Side-chain swaps in a minibinder against a GIY-YIG domain protein

The starting design was a 65-residue minibinder with three helices, set against a GIY-YIG domain-containing protein from Candidatus Nitrosotenuis uzonensis. All structures here were modelled, and the effects on binding were predicted from those models rather than measured.

Target sequence, possibly one domain of the protein: MSTELAWSDWLDFSQEQISMVPESSGVYMMHAAMKILYIGGSSNIKGSVSELASKECTCNAKRFKYAKTADYKQEAGRLIQEYKQKHGGSMPICM

Starting binder: SNSDVTVEEFEKVKKEAYELAKKKGKLEEFEKKVKSRVDRFWKNDNYDASGPMINFYRKEIEKLR

Modelled complex:
Amino acid sequence: MSTELAWSDWLDFSQEQISMVPESSGVYMMHAAMKILYIGGSSNIKGSVSELASKECTCNAKRFKYAKTADYKQEAGRLIQEYKQKHGGSMPICM
Amino acid sequence: SNSDVTVEEFEKVKKEAYELAKKKGKLEEFEKKVKSRVDRFWKNDNYDASGPMINFYRKEIEKLR
């Protein structure tokens, strides 16, 4: 049985919503203009999403979502590969 | 890649479509069409619908003029 991530809803990429993100391990992704810009994982998803909000490219995101998981390296890798398989081997544009 | 639409270009066209729909008194109808398409794209797990969606907005602008 495959592991299923418990995704949050798509949240506004705002300081208010980011402040509510747990400091847990997990994965996240963000979008604007109906396309995913970035897919990642870290041991502190709040810290990572907060930092991405001020970085070139990802600062343009409008929405993000996250899922807590201890297996964030493996899960992030899987999500990135799924994206690439559906997009001719291309990475999300901010990666 | 099918992602050659920039975020800036997309948002500009989207804003124009919304403002025109509001001006013509068709905002509610327009928003229902948008929601239906957005829901369909995310349900199909495609992750990049910027091309089809900007084209949808452009067609709506043409219809609303």
């Amino acid at each position: 049985m495959s592991t299923e991530l418990a995704w949050s809803d798509w949240l506004d990429f705002s300081q208010e919503q980011i402040s509510m993100v747990p400091e847990s391990s997990g994965v996240y992704m963000m979008h604007a203009a109906m396309k995913i810009l970035y897919i990642g994982g870290s041991s502190n998803i709040k810290g990572s999403v907060s930092e991405l909000a001020s970085k070139e490219c990802t600062c343009n995101a409008k929405r993000f979502k996250y899922a807590k998981t201890a297996d964030y390296k493996q899960e992030a890798g899987r999500l990135i590969q799924e994206y690439k398989q559906k997009h001719g081997g291309s990475m999300p544009i901010c990666m | 890649s099918n992602s050659d639409v920039t975020v800036e270009e997309f948002e500009k066209v989207k804003k124009e479509a919304y403002e025109l729909a509001k001006k013509k008194g068709k905002l509610e109808e327009f928003e229902k069409k948008v929601k239906s398409r957005v829901d369909r794209f995310w349900k199909n797990d495609n992750y990049d619908a910027s091309g089809p969606m900007i084209n949808f907005y452009r067609k709506e602008i043409e219809k609303l003029r």

The binder sat around a target loop bearing Ala33 and Met34. Binder residues Phe10, Val38, Phe41, Trp42, Ala49 and Met53 all lay against that methionine, while Val5, Ala49 and Tyr47 made backbone hydrogen bonds to target Lys35, Met34 and Ile36, respectively. The binder's loop between helices 2 and 3 also reached target Tyr83, Lys86 and His87. Each candidate below was made from, and compared with, the best design so far, the incumbent. All swaps are in the binder.

The first candidate was E11S+V38L. Glu11 in helix 1 had grazed target Ala33 and Lys62, and Val38 in helix 2 had rested on target Met34. It ranked worse. No reliable bound structure emerged, so the contacts cannot explain why.

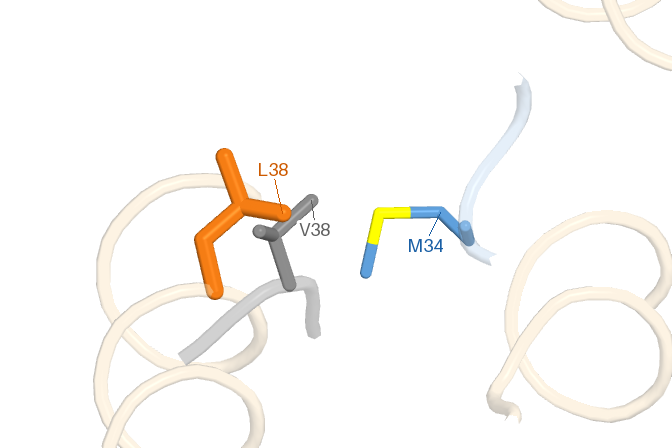
V38L beside target Met34, with the old side chain gray, the new one orange and target residues blue. Throughout, dashed lines are the polar contacts of just the one model drawn; the discussion ignores those that don't recur across predictions.

W42M+D45P replaced a helix 2 tryptophan lying against target Trp10, His31, Met34 and Ile36, and a loop aspartate with a salt bridge and a backbone hydrogen bond to target Lys86. Predicted affinity rose sharply, and this became the incumbent. Met42 kept the tryptophan's partners except Ile36, and Pro45 settled on target Trp10. Binder Val7 gained target Leu37, while Tyr47 let go of target Ile36 and Tyr83. A flexible methionine and a loop-stiffening proline may suit this largely nonpolar patch, though their contributions cannot be separated.

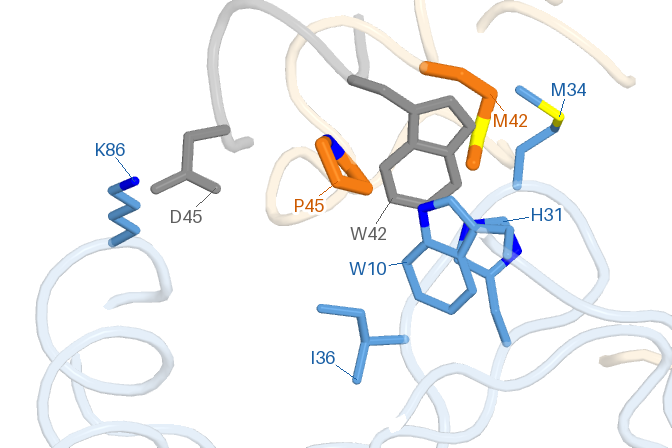
W42M+D45P with target Trp10, His31, Met34, Ile36 and Lys86.

In the same loop, Y47T+D48Q changed a tyrosine that now only brushed target Met34 and an aspartate lying against target Lys35. The pair was predicted to impair binding severely. The candidate could not be placed with confidence, so the loss of a negative charge beside the lysine is only a possible cause.

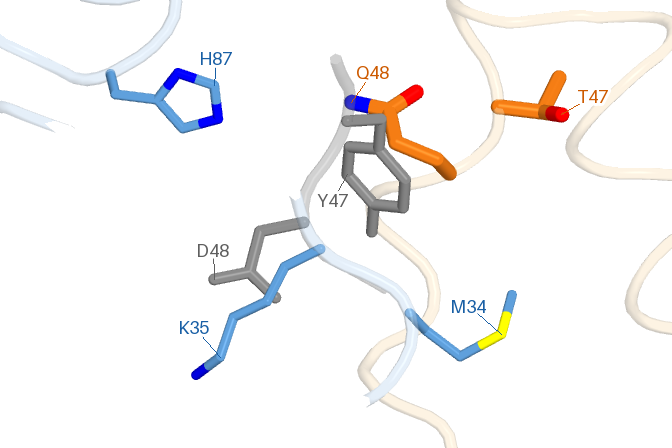
Y47T+D48Q laid onto the incumbent's pose, with target Met34, Lys35 and His87.

F10M+E11Q altered helix 1, where Phe10 covered target Ala33 and Met34 and Glu11 just reached target Lys62. This candidate ranked far worse and had no dependable binding mode. A flat ring may cover the target loop better than a flexible chain, but the glutamate changed too.

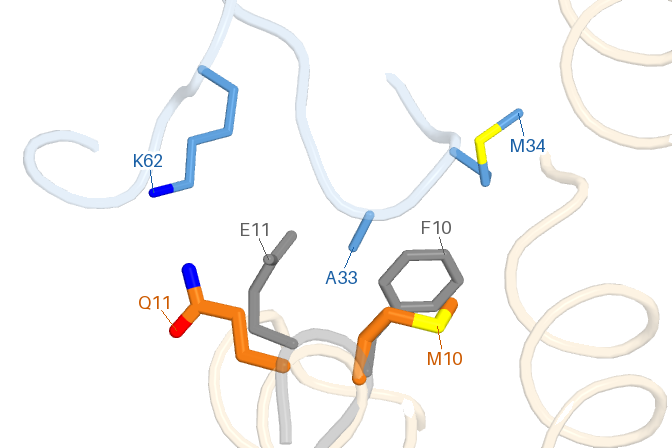
F10M+E11Q with target Ala33, Met34 and Lys62.

F10Y+D48K added a hydroxyl to the ring over target Ala33 and Met34 and reversed the charge next to target Lys35. Predicted affinity fell steeply, and the modelled placement was uncertain. Burying a hydroxyl or setting lysine against lysine could each have been costly.

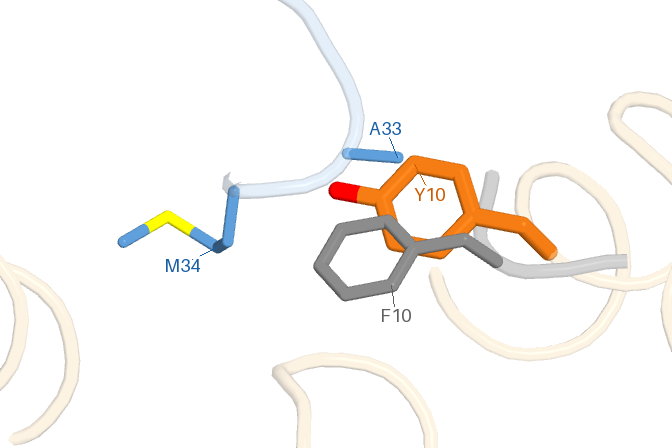
F10Y superimposed on the incumbent's pose, beside target Ala33 and Met34.

V7Y+D48W put aromatic residues in place of Val7, then touching target Ala33, Leu37 and Asn60, and Asp48, beside target Lys35. The swaps were predicted to diminish binding greatly. There was no trustworthy structure to interpret, although the repeated removal of Asp48 made it a suspect.

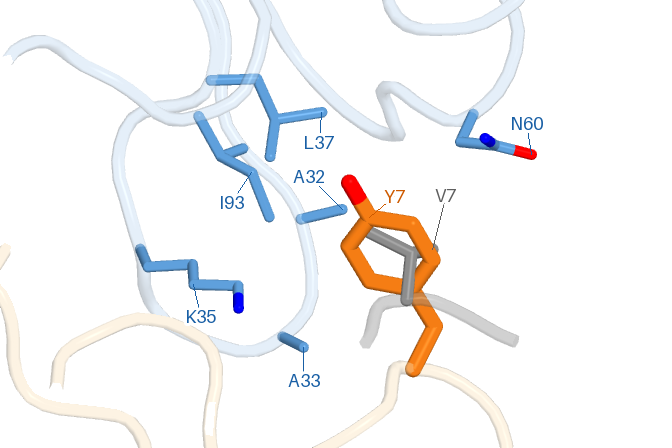
V7Y with target Ala32, Ala33, Lys35, Leu37, Asn60 and Ile93.

N46F+Y47H changed neighbours in the binder's loop. Asn46 had made a backbone hydrogen bond to target His87, and Tyr47 had skimmed target Met34. The candidate ranked far better and became the incumbent, with W42M+D45P still in place. Phe46 kept the backbone bond and nestled among target Met29, Ile36, Ile39, Leu79, Glu82 and Tyr83, whereas His47 found no lasting partner. Nearby, binder Phe41 gained target His31 and Lys35, and Met42 left target Met34 but made a backbone hydrogen bond to target Trp10. Filling a mostly hydrophobic pocket between the target's strands and helix is the likeliest explanation, although neither swap was tried alone.

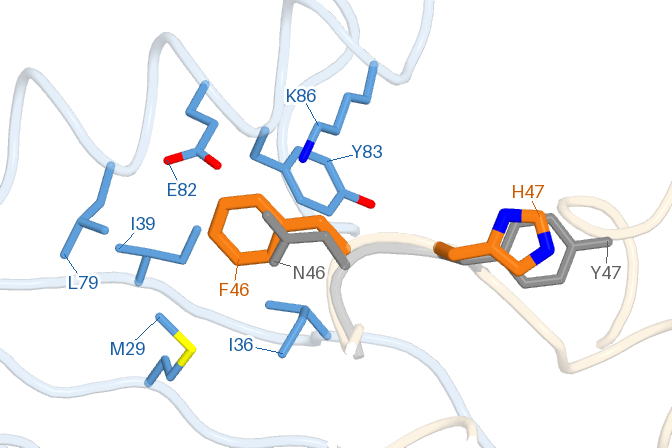
N46F+Y47H with target Met29, Ile36, Ile39, Leu79, Glu82, Tyr83 and Lys86.

Next came V5L+P45G. Val5, in the binder's opening loop, had bonded through its backbone to target Lys35, and Pro45 now rested on target Trp10 and Ile36. Predicted affinity fell a long way. Leu5 kept the bond, but Gly45 made no stable contact and Phe46 lost target Ile36, despite new hydrogen bonds from binder Asp48. Glycine probably removed useful surface and loosened the loop carrying the phenylalanine.

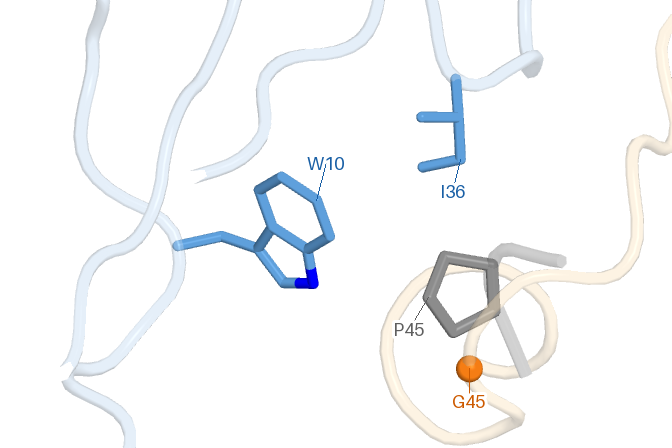
P45G beside target Trp10 and Ile36.

F41L+F46I exchanged both rings for aliphatic chains. Phe41 in helix 2 had contacted target His31, Met34 and Lys35, and Phe46 had occupied the pocket. The result ranked far worse. Leu41 retained only target Met34. Ile46 touched target Leu79, Glu82, Tyr83 and Lys86 on the helix but missed Met29, Ile36 and Ile39 on the strands, suggesting that it was too short to span the pocket.

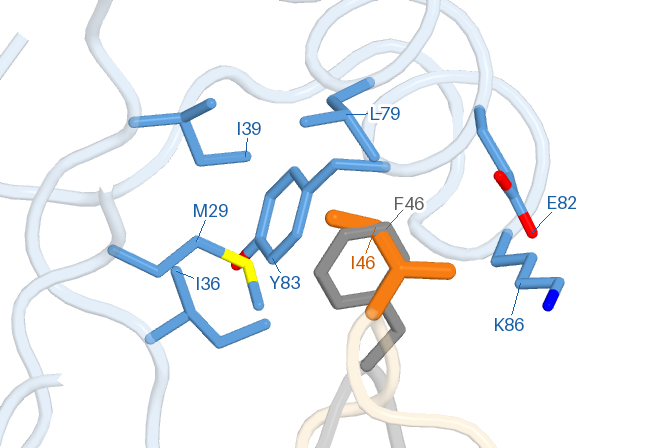
F46I with target Met29, Ile36, Ile39, Leu79, Glu82, Tyr83 and Lys86.

F46R+D48N placed a charge at the pocket position and neutralised the aspartate by target Lys35. Together they were predicted to impair binding heavily. Asn48 still lay against the lysine, but Arg46 left the pocket empty and merely grazed target His87. The cost of burying a charge among nonpolar side chains would account for that.

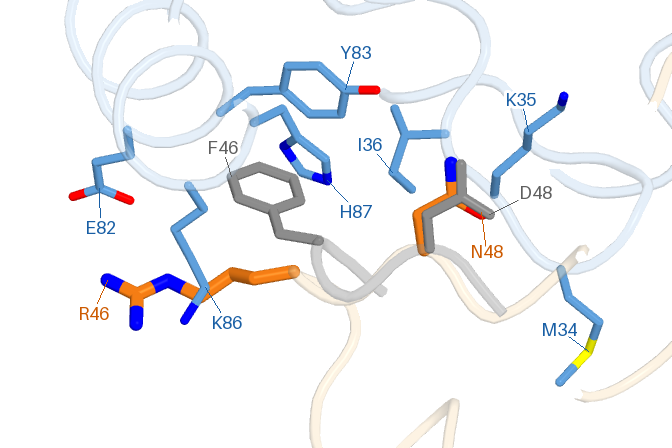
F46R+D48N with target Met34, Lys35, Ile36, Glu82, Tyr83, Lys86 and His87.

P45M+S50A replaced the proline on target Trp10 and Ile36 and a helix 3 serine hydrogen-bonded to the backbone of target Ala33. A large fall in predicted affinity followed. Met45 reached target Trp10, Met29 and Lys65, and Ala50 touched target Lys35 and made a backbone bond to target Met34. Yet binder Phe46 again lost target Ile36, and Met42 lost its bond to target Trp10. The loop's shape may have mattered more than the added contacts.

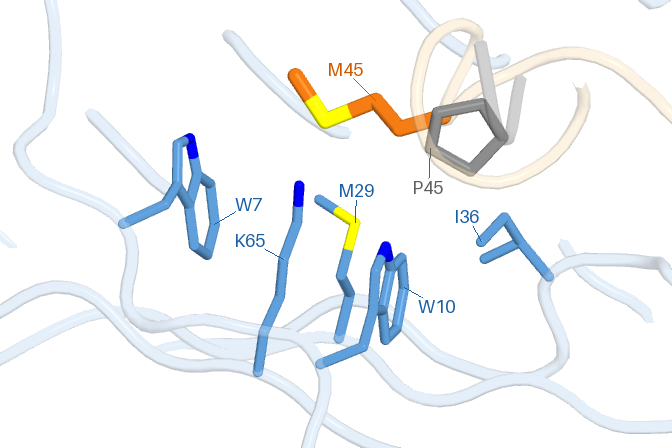
P45M with target Trp7, Trp10, Met29, Ile36 and Lys65.

V5E+F46K introduced charges at the valine bonded to target Lys35 and at the phenylalanine in the pocket. It ranked far worse, with no convincing arrangement of the complex. Lysine plausibly faced the same difficulty as arginine, though Glu5 may have contributed.

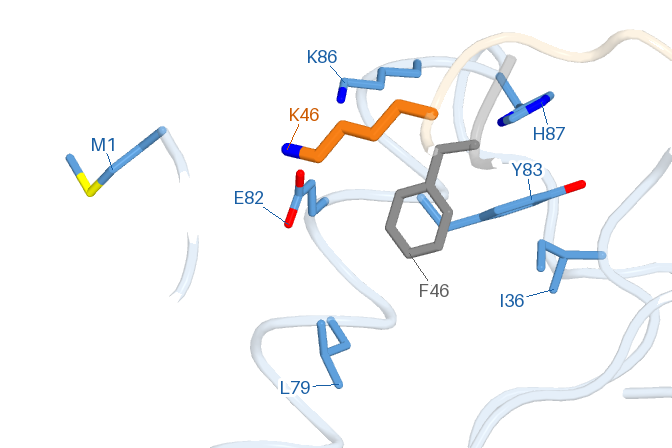
F46K overlaid on the incumbent's pose, with target Ile36, Leu79, Glu82, Tyr83, Lys86 and His87.

V5W+P45V also changed the valine by target Lys35, along with the proline on target Trp10 and Ile36. This was predicted to diminish binding. Both new residues preserved those contacts, and binder Val7 gained target Leu37 and Asn60, but Met42 lost its bond to target Trp10 and its contact with target Arg63. Valine may mimic proline's compact surface without restraining the backbone as much.

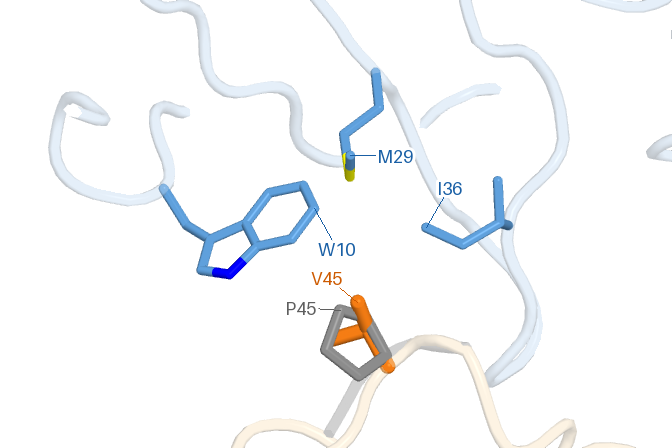
P45V with target Trp10, Met29 and Ile36.

V7F+V38I enlarged Val7, then on target Ala32, and Val38, on target Met34. Predicted affinity was essentially unchanged, and the incumbent stayed. Phe7 lay against target Leu37 and Asn60, and Ile38 kept target Met34. Both sites apparently had room for these nonpolar replacements, with no net benefit.

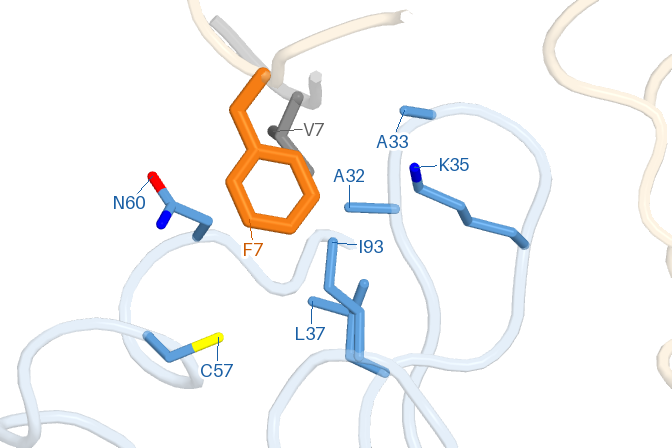
V7F with target Ala32, Ala33, Lys35, Leu37, Cys57, Asn60 and Ile93.

F10W+R37Q changed the ring over target Ala33 and Met34 and a helix 2 arginine in glancing contact with that methionine. The candidate ranked far worse. The new tryptophan kept the same partners and Gln37 had no persistent one, but binder Phe41 lost target His31 and Lys35, and Met42 lost its bond to the target's Trp10. The bulkier ring may have nudged helix 2 out of position.

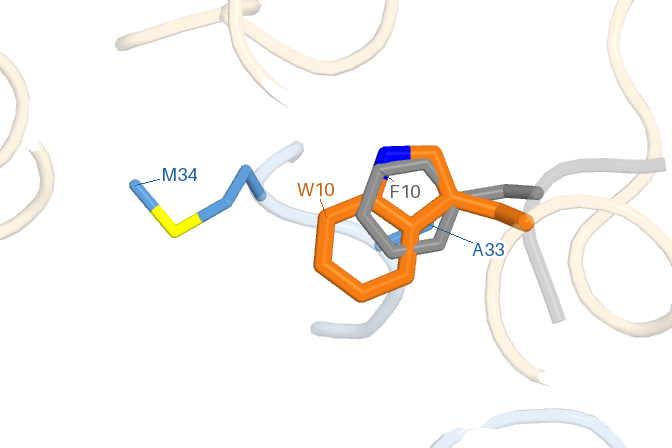
F10W beside target Ala33 and Met34.

M42Y+F46N replaced the methionine against target Trp10, His31 and Arg63 and returned the pocket phenylalanine to asparagine. Predicted affinity fell markedly. Tyr42 stayed on target Trp10 and His31 and hydrogen-bonded to target Arg63, while Asn46 kept only the backbone bond to target His87. Binder His47 was still present, which points toward Phe46 as the source of the earlier gain, although Tyr42 clouds the comparison.

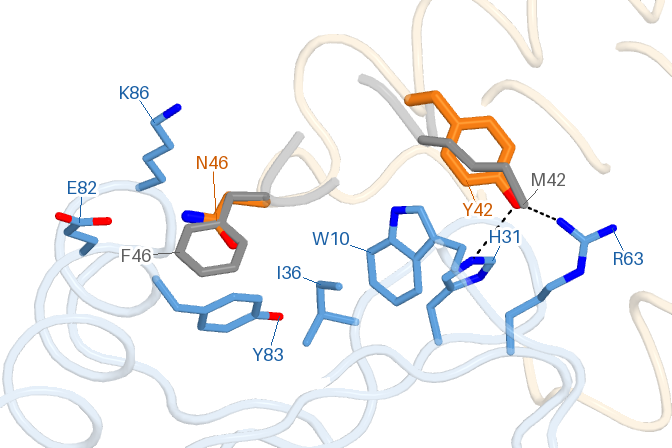
M42Y+F46N with target Trp10, His31, Ile36, Arg63, Glu82, Tyr83 and Lys86.

In R37I+F41Q, the old arginine had brushed target Met34 and the old phenylalanine had leaned on target His31, Met34 and Lys35. It ranked about level with the incumbent, which was kept. Ile37 remained peripheral. Gln41 still touched target Met34 and formed hydrogen bonds to its backbone and to target His31, so polar bonds may have compensated for the missing ring.

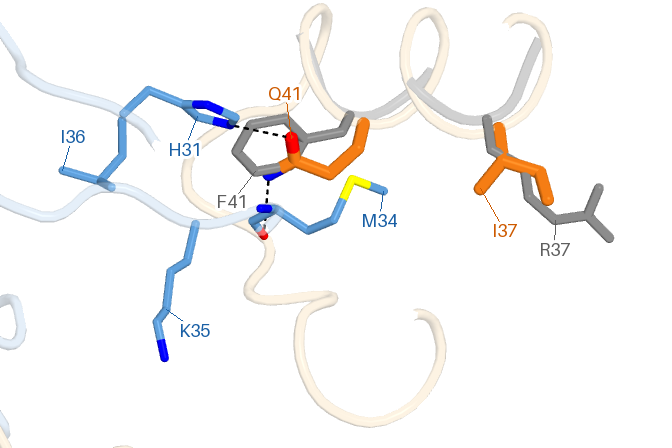
R37I+F41Q with target His31, Met34, Lys35 and Ile36.

F46H+H47N swapped the pocket phenylalanine and its neighbour, which had no regular target partner. The pair was predicted to impair binding. His46 touched target Ile36, Tyr83 and Lys86 and kept the backbone bond to target His87, but no longer reached target Met29, Ile39, Leu79 or Glu82. A smaller, more polar ring seems to be only a partial substitute.

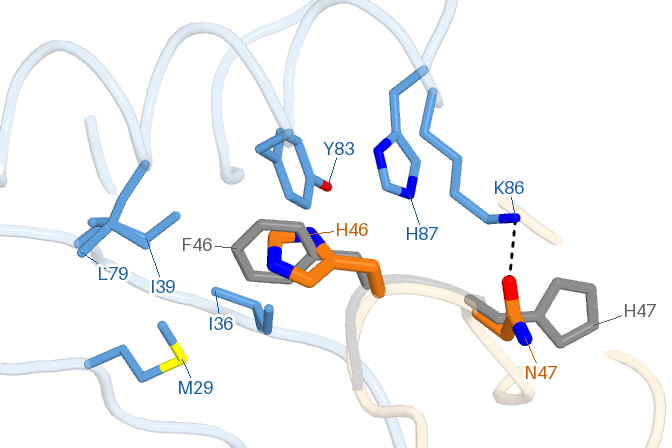
F46H+H47N with target Met29, Ile36, Ile39, Leu79, Tyr83, Lys86 and His87.

F10I+V38Y changed residues that both lay on target Met34, with Phe10 also covering target Ala33. Predicted affinity fell sharply. Ile10 reached only the alanine. Tyr38 contacted target His31, Met34 and Arg63 and hydrogen-bonded to the histidine, while binder Ser50 lost its bond to target Ala33. The tyrosine's gains probably could not offset a poorer fit around the target loop.

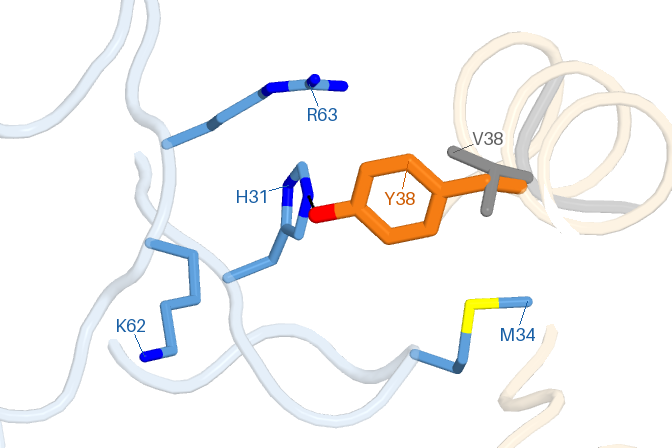
V38Y with target His31, Met34, Lys62 and Arg63.

The best design overall was W42M+D45P+N46F+Y47H. It ranked far better than the start, and its interface was predicted with confidence.

Final binder: SNSDVTVEEFEKVKKEAYELAKKKGKLEEFEKKVKSRVDRFMKNPFHDASGPMINFYRKEIEKLR

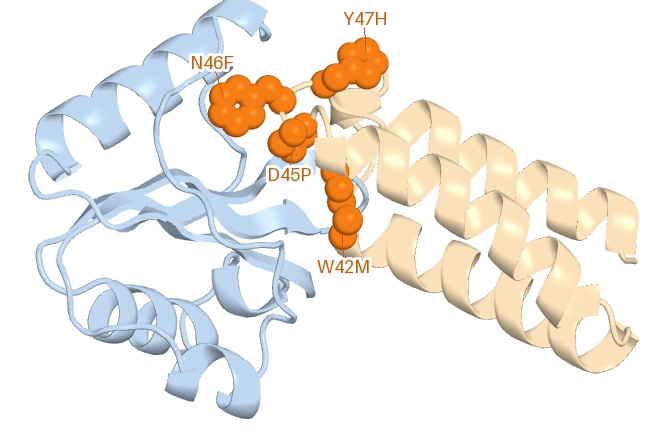
The whole final complex, with the target pale blue, the binder pale orange and the side chains that differ from the start as orange spheres.

The predictions favor a binder that encloses the target's Met34 and fills the pocket lined by target Met29, Ile36, Ile39, Leu79 and Tyr83. For the pocket, they favor phenylalanine at binder position 46, preceded by a compact, rigid proline at 45, with methionine at 42 against target Trp10 and His31. Around target Ala33 to Lys35, they favor phenylalanine at binder position 10, valine or isoleucine at 38 and aspartate at 48, along with the hydrogen bonds from Val5, Ala49 and Ser50. Binder position 41 appears to accept phenylalanine or a hydrogen-bonding glutamine, and positions 7 and 37 show some latitude.

Since swaps always came in pairs, each of these preferences is an inference. With that caution, the predictions argue against charged, polar or shorter side chains at binder position 46, against replacing Pro45 or Asp48, and against reshaping Phe10, even when the candidate gains contacts elsewhere.